# Nanobody variants against a stress responsive A/B barrel domain protein

The target is a stress responsive A/B barrel domain protein from Planctomycetota.

Target sequence: MAVEHIVWVKFNDGVSEEKKAELVDGLKGLESKVPGIERFTIGKNFTDRAKGFGLGFVVTLESKEALKVYAEHPEHVKVAVELKANAELMAMDYEF

Starting nanobody, numbered sequentially along the chain: EVQLVESGGGLVQAGGSLRLSCVASGITVGTALLAWYRQPPGNERDWVATIYKENLIYADSVKGRFTVSRDNAKNTLYLQMNSLEPEDTATYYCWDVNNDIWGQGTLVTVSS

Here is the predicted structure of the unmutated complex.
């Protein structure tokens, strides 16, 4: 069963636009660096129902096993650590 | 409760070396997702290195000069800093990423 990994991002106050762009580019780069990603999308929130979370991304993974590989992959860990240092995150995972 | 205590900072001349320690309690250093960050005076915190299981990842600015290691018996994370330059002057922090716990930091000053 495939997995949707959904992340909402609220950058901390004072994070520069350059740092935000770096982090977004790092996230986009994961699609080519981490095995098992079937689809990756990322975009700015454009409605007022996200409680201040301004960026979202979705990683479609081929299985729960692929999610574990993704979570522990050094390239993902590098980006995820920096993202968490600069933002509040929410995440949800479901099978389909 | 998770607690991290950094030590080993100090004043060192350019070209010198220092080894920082981060003593952990409430987690197991061998399995935790841990990172070193530094905050230069008047600047934002910058990522230095991350360790997770067997994976060691370094910022380009420190690669080849800094080495992360750990001692599981002492539940301690280390940052060995070689070939230090004045630009390395900062307060150094260890961070337990998943629990979102920072140490209090240890100051490293590199003089020219």
């Amino acid at each position: 069963m495939a997995v949707e990994h959904i992340v909402w991002v609220k950058f901390n106050d004072g994070v520069s636009e350059e740092k935000k762009a770096e982090l977004v580019d790092g996230l986009k780069g994961l699609e080519s660096k981490v095995p098992g990603i079937e689809r990756f999308t990322i975009g700015k929130n454009f409605t007022d129902r996200a409680k201040g979370f301004g960026l979202g991304f979705v990683v479609t993974l081929e299985s729960k096993e692929a999610l574990k590989v993704y979570a522990e992959h050094p390239e993902h860990v590098k980006v995820a650590v920096e993202l968490k240092a600069n933002a509040e995150l929410m995440a949800m995972d479901y099978e389909f | 409760e998770v607690q991290l205590v950094e030590s080993g900072g100090g004043l060192v001349q350019a070209g010198g070396s220092l080894r920082l320690s981060c003593v952990a309690s409430g987690i197991t250093v061998g399995t935790a997702l841990l990172a070193w960050y530094r905050q230069p005076p008047g600047n934002e915190r910058d990522w230095v290195a991350t360790i997770y299981k067997e994976n060691l990842i370094y910022a380009d600015s420190v690669k080849g000069r800094f080495t992360v290691s750990r001692d599981n018996a002492k539940n301690t994370l280390y940052l060995q800093m070689n070939s230090l330059e004045p630009e390395d002057t900062a307060t150094y922090y260890c961070w337990d990423v998943n629990n979102d716990i920072w140490g209090q930091g240890t100051l490293v000053t590199v003089s020219s």

All structures and binding effects here are computed, not measured, and may be mistaken.

## The CDRs and the target's helical face

L33F/I57E makes predicted binding worse. In the parent sequence, the binder's Leu33 in CDR1 rests against target Val81, and its Ile57 in CDR2 lies across target Pro74, Val77 and Lys78. The variant adds bulk at one nonpolar contact and charge at the other. It cannot be placed reliably on the target, and either substitution could be responsible.

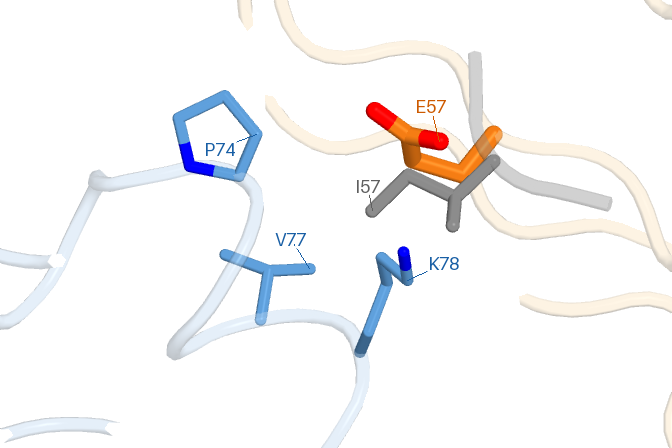
I57E beside target Pro74, Val77 and Lys78, with the old side chain gray, the new one orange and target residues blue. The close-ups each come from a single predicted structure, whose polar contacts are dashed; the discussion ignores those that don't recur across predictions.

W95F/D100R, both in CDR3, is predicted to enhance affinity. Binder Phe95 keeps the tryptophan's contacts with target Lys84 and Ala85 but gives up Val81. Where Asp100 only grazed target Lys84, the longer Arg100 hydrogen-bonds to target Asn12 and the backbone of Lys84 and Ala87, and lies against Glu88.

Elsewhere, binder Asn98 gains a hydrogen bond to target Lys84 and binder Trp102 meets Ala85, while binder Tyr52 and Asn55 lose target Glu72 and Pro74. The new polar network plausibly helps, though the two substitutions are not separated here. This variant becomes the parent sequence.

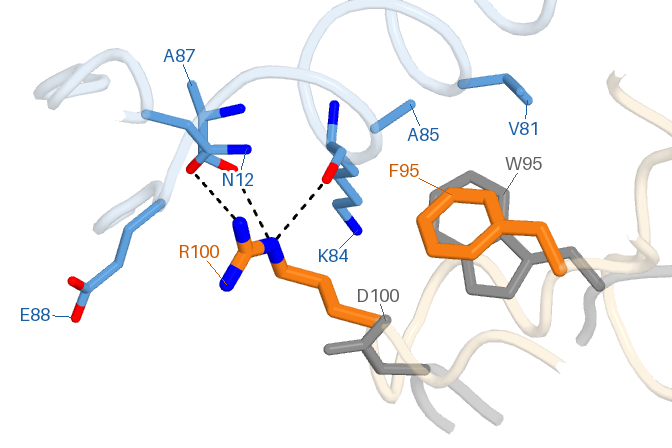
W95F/D100R with target Asn12, Val81, Lys84, Ala85, Ala87 and Glu88.

In the I57S/R100Y variant, modelled recognition of the target is about unchanged. The short Ser57 loses the isoleucine's contact with target Lys78. Tyr100 gives up the arginine's network but touches target Lys84 and Leu89 and hydrogen-bonds to the Leu89 backbone, which may compensate. The parent sequence stays.

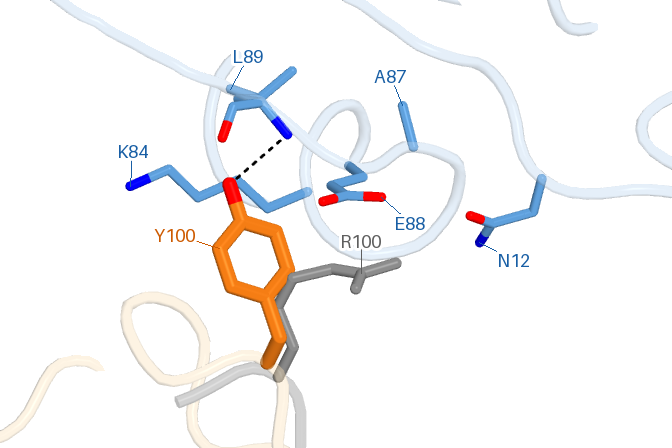
R100Y with target Asn12, Lys84, Ala87, Glu88 and Leu89.

With V97I, predicted binding drops sharply. The binder's Val97 fits against target Val81 and Lys84, whereas the isoleucine variant has no dependable bound arrangement. Such a cost for one extra carbon suggests there is little spare room.

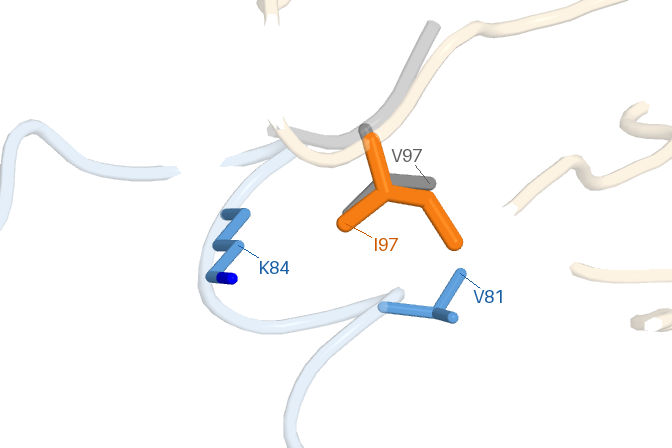
V97I beside target Val81 and Lys84.

The computed verdict on V97Y/N98Y is much worse binding. The nanobody sits differently: Tyr97 trades target Val81 and Lys84 for Pro74 and Val77. Tyr98 loses the asparagine's hydrogen bond to target Lys84, instead touching Pro74 and hydrogen-bonding to Glu75 and Lys78. The two rings may not fit the original arrangement.

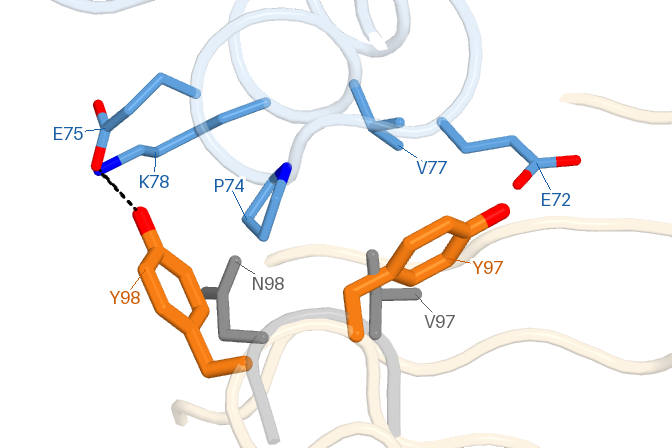
V97Y/N98Y with target Glu72, Pro74, Glu75, Val77 and Lys78, the old binder laid onto the new pose.

K53Y is predicted to be affinity-neutral. In this parent sequence, the CDR2 lysine only brushes target Glu72, and the tyrosine finds no lasting partner. There seems to be little to lose at this edge, and Lys53 stays.

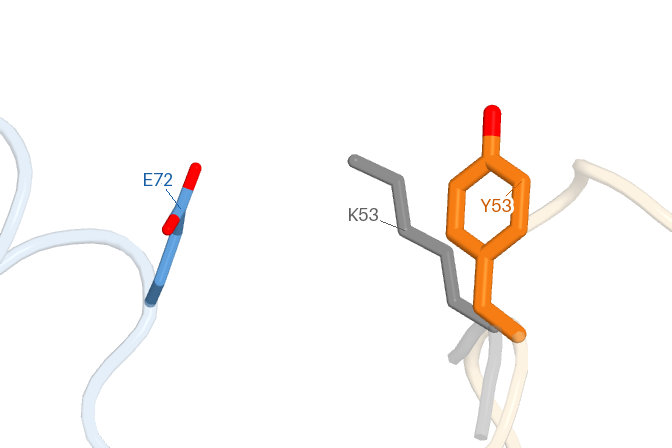
K53Y near target Glu72.

## CDR3 and the binder residues facing Val81

In the R100H variant, predicted recognition is far poorer. Histidine just skims target Lys84 and Ala87, losing the arginine's hydrogen bonds to both backbones and to Asn12, along with its Glu88 contact. Arginine and tyrosine both reach the target's backbone from here, and histidine is probably too short.

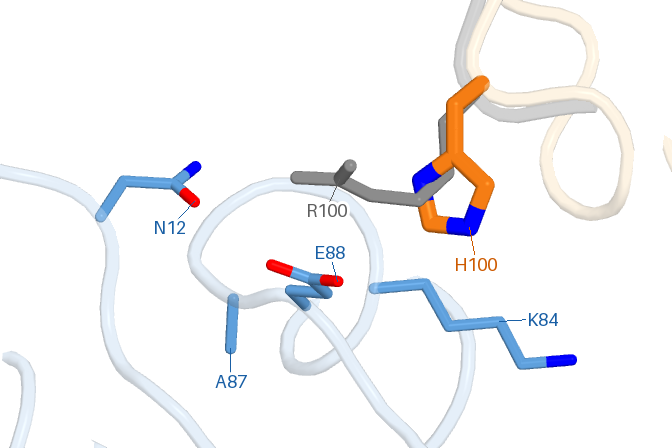
R100H with target Asn12, Lys84, Ala87 and Glu88.

L33V/F95I sends expected binding steeply down. The parent sequence has Leu33 against target Val81 and Phe95 against target Lys84 and Ala85. Both replacements are smaller and branch close to the backbone, so they may leave gaps, but no trustworthy complex emerges to show which matters.

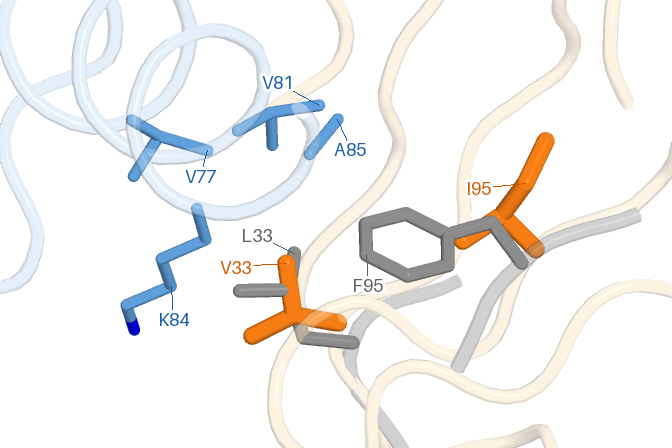
L33V/F95I with target Val77, Val81, Lys84 and Ala85.

For F95Y, the predicted verdict is far weaker binding. The only addition to the ring that meets target Lys84 and Ala85 is a hydroxyl, yet the binder's placement becomes uncertain. The larger tryptophan was accommodated in the starting design, so the position or polarity of that hydroxyl is a likelier problem than size alone.

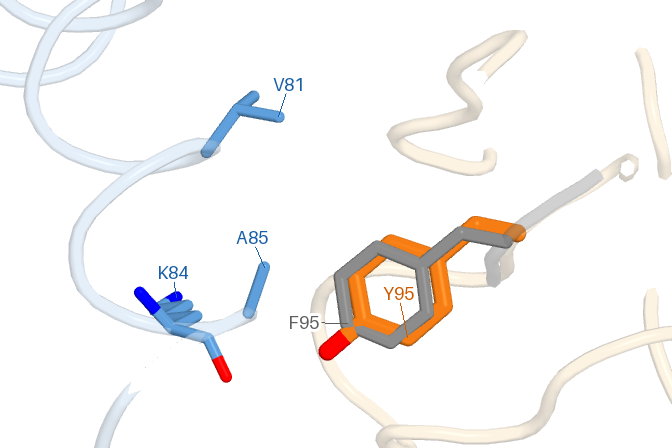
F95Y beside target Val81, Lys84 and Ala85.

T50W/F95G is strongly affinity-reducing in the prediction. The binder's Thr50 in CDR2, which lightly touches target Val77 and Val81, becomes a bulky indole, while glycine removes the ring facing target Lys84 and Ala85. No reliable arrangement is found, and crowding, a cavity or both could be the cause.

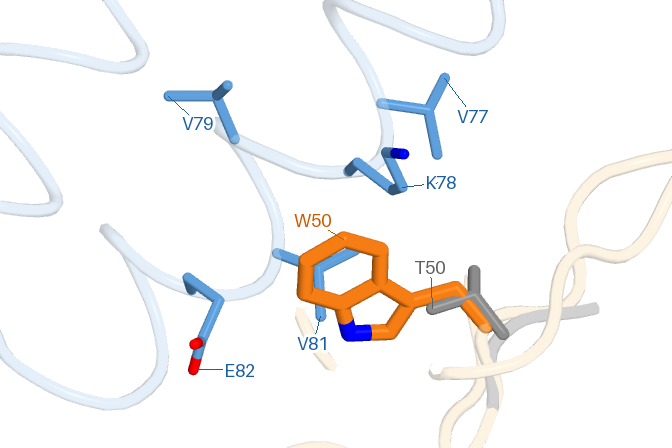
T50W with target Val77, Lys78, Val79, Val81 and Glu82, the variant laid onto the earlier design's pose.

## CDR2 and the surface around Lys78

In the I57D variant, predicted recognition is better. Isoleucine simply lay against target Lys78, whereas aspartate forms a salt bridge with it, the likely source of the gain. Binder Arg100 also picks up a side contact with target Lys84, and binder Trp47 loses target Glu82. The earlier glutamate at 57 came with L33F, so it is no clean test of charge. Asp57 is carried into the parent sequence.

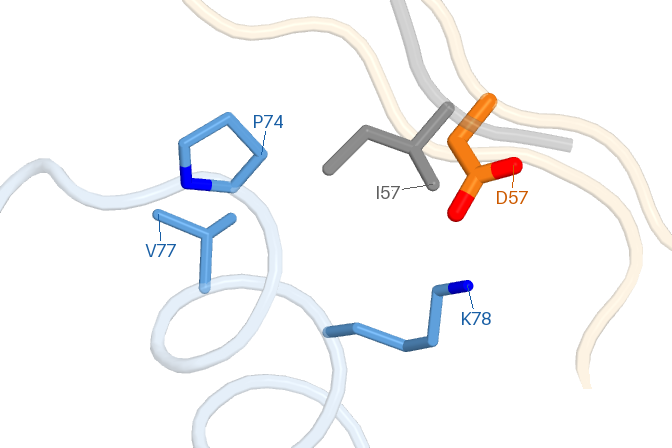
I57D with target Pro74, Val77 and Lys78.

Under T50I/Y52E, computed binding goes down. Ile50 turns the threonine's faint touch on target Val81 into a full contact, and neither Tyr52 nor Glu52 engages the target consistently. These contacts do not explain the decline.

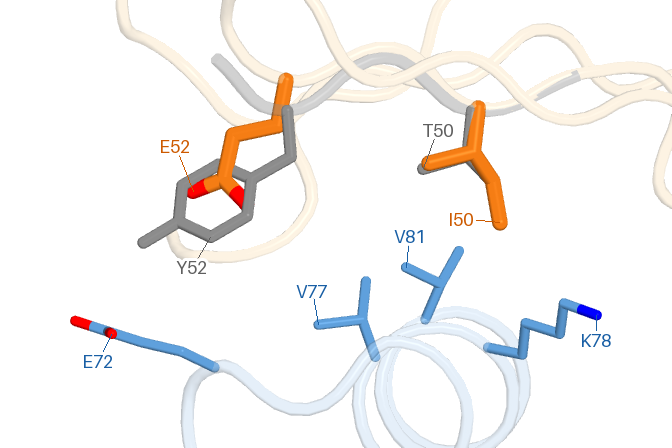
T50I/Y52E with target Glu72, Val77, Lys78 and Val81.

For T50I alone, the predicted verdict is also worse. Isoleucine presses against target Lys78 and Val81, where threonine scarcely reached Val81. This substitution is thus enough to hurt despite adding contact. The position may prefer a small or polar side chain, and Thr50 stays.

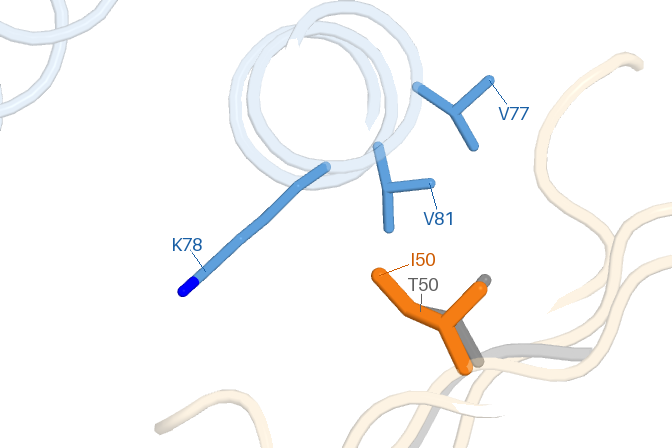
T50I beside target Val77, Lys78 and Val81.

D57W is computed to leave affinity about the same. The salt bridge to target Lys78 disappears, but tryptophan covers target Pro74, Val77 and Lys78 and hydrogen-bonds to the Pro74 backbone. Binder Trp47 also regains target Glu82. Broad coverage with a hydrogen bond appears to match the charge pair, and the parent sequence keeps Asp57.

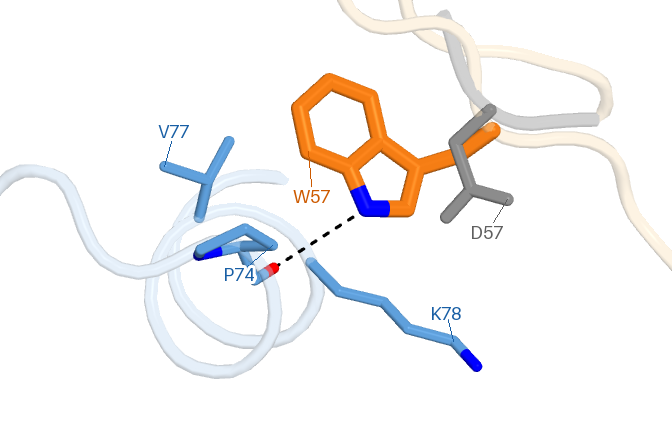
D57W with target Pro74, Val77 and Lys78.

## The CDR loops along Pro74 to Ala85

In the V97F/N98E variant, modelled recognition is much poorer. The binding pose changes, with Phe97 leaving target Val81 and Lys84 for Val77. Glu98 exchanges the asparagine's hydrogen bond to target Lys84 for a salt bridge with Lys78, but also approaches the like-charged target Glu75. The result fits limited space at 97, although Glu98 may share the blame.

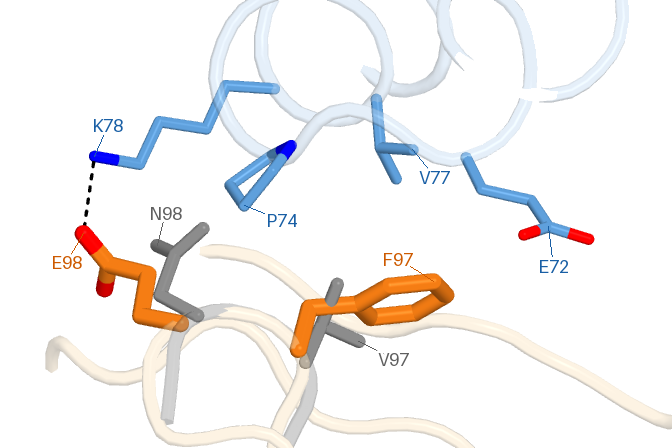
V97F/N98E with target Glu72, Pro74, Val77 and Lys78, the old binder laid onto the new pose.

K53N/D57Y lowers expected binding. Neither lysine nor asparagine at 53 holds a target contact here. Tyr57 gives up the salt bridge to target Lys78 and reaches only Pro74, while binder Trp47 gains target Glu82 and binder Leu33 loses target Val77. Tyrosine lacks tryptophan's coverage and backbone hydrogen bond, a plausible cause, though K53N is not tested alone.

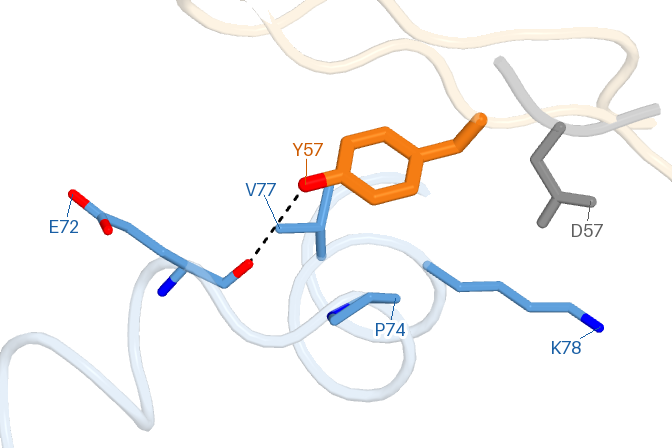
D57Y with target Glu72, Pro74, Val77 and Lys78.

The predicted verdict on L33Y/F95V is a large loss of binding. A bigger, more polar ring replaces the leucine touching target Val77 and Val81, and a small branched side chain replaces the phenylalanine at target Lys84 and Ala85. The complex cannot be modelled with confidence, so the two effects remain entangled.

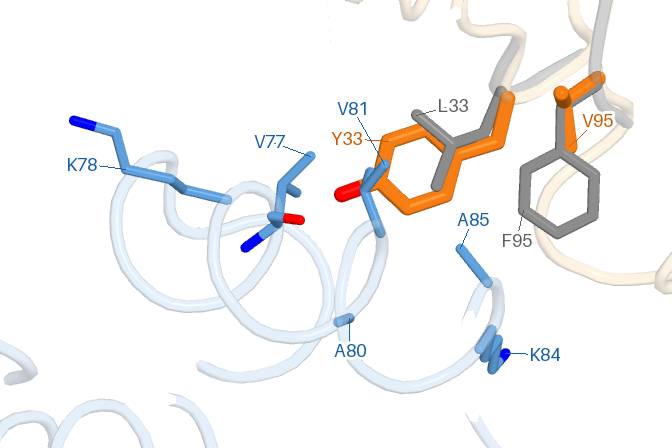
L33Y/F95V with target Val77, Lys78, Ala80, Val81, Lys84 and Ala85, the variant laid onto the earlier design's pose.

N55Y/V97A is predicted to raise affinity. Asn55 had no regular partner, whereas Tyr55 lies against target Pro74 and Val77, and binder Tyr52 joins it at Val77. Ala97 keeps the valine's contacts with target Val81 and Lys84 using less bulk. Binder Leu33 loses target Val77, and binder Arg100 loses its side contact with Lys84. Added aromatic coverage, relief of crowding or both may explain the gain, and both substitutions are kept.

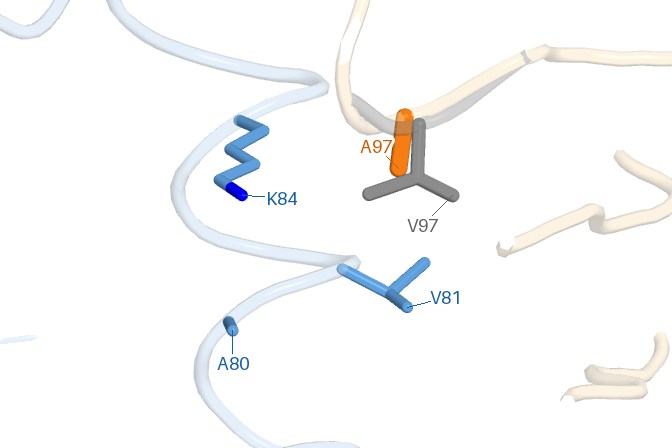
V97A beside target Ala80, Val81 and Lys84.

## What the target asks of a binder

The best design carries N55Y/I57D/W95F/V97A/D100R. Its modelled interface is confident, and it is predicted to bind far better than the starting nanobody.

Final sequence: EVQLVESGGGLVQAGGSLRLSCVASGITVGTALLAWYRQPPGNERDWVATIYKEYLDYADSVKGRFTVSRDNAKNTLYLQMNSLEPEDTATYYCFDANNRIWGQGTLVTVSS

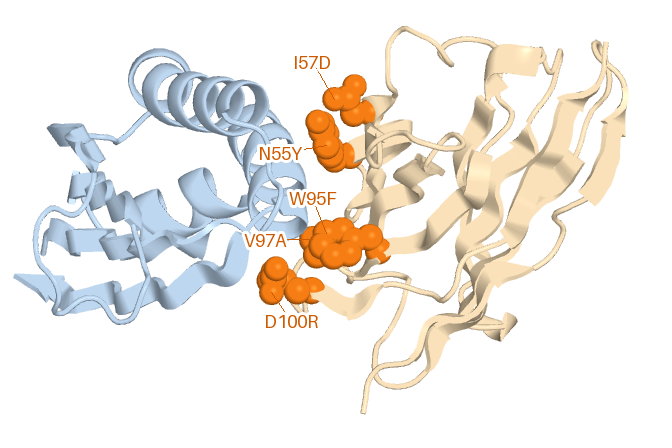
The whole final complex, with the target pale blue, the binder pale orange and side chains that differ from the start as orange spheres.

The predictions favor a close, largely nonpolar fit around target Val81, Lys84 and Ala85. Binder Leu33, Phe95 and a small residue at 97, alanine or valine, supply it. The framework contributes Tyr37, which contacts target Val81 and Ala85 and hydrogen-bonds to Glu82, along with Trp47 at Glu82 and Trp102 at Ala85.

On one flank, they favor Asn98 hydrogen-bonded to target Lys84 and a long hydrogen-bond donor at 100, with arginine reaching target Asn12 and the Lys84 and Ala87 backbone. On the other, binder Tyr52 and Tyr55 cover the patch formed by target Pro74 and Val77. Aspartate and tryptophan do about equally well at 57, although the aspartate's salt bridge to target Lys78 is not evident in the final model. Binder Lys53 pairs with target Glu72 there, but proved replaceable earlier.

The predictions argue against isoleucine at 50 or 97, tyrosine at 95 and histidine at 100, each unfavorable alone. Rings at 97, non-aromatic residues at 95 and replacements for Leu33 also fare poorly, though only paired variants test them. Extra contacts are not enough in these models, and the favored designs add them at the flanks while avoiding extra bulk near target Val81.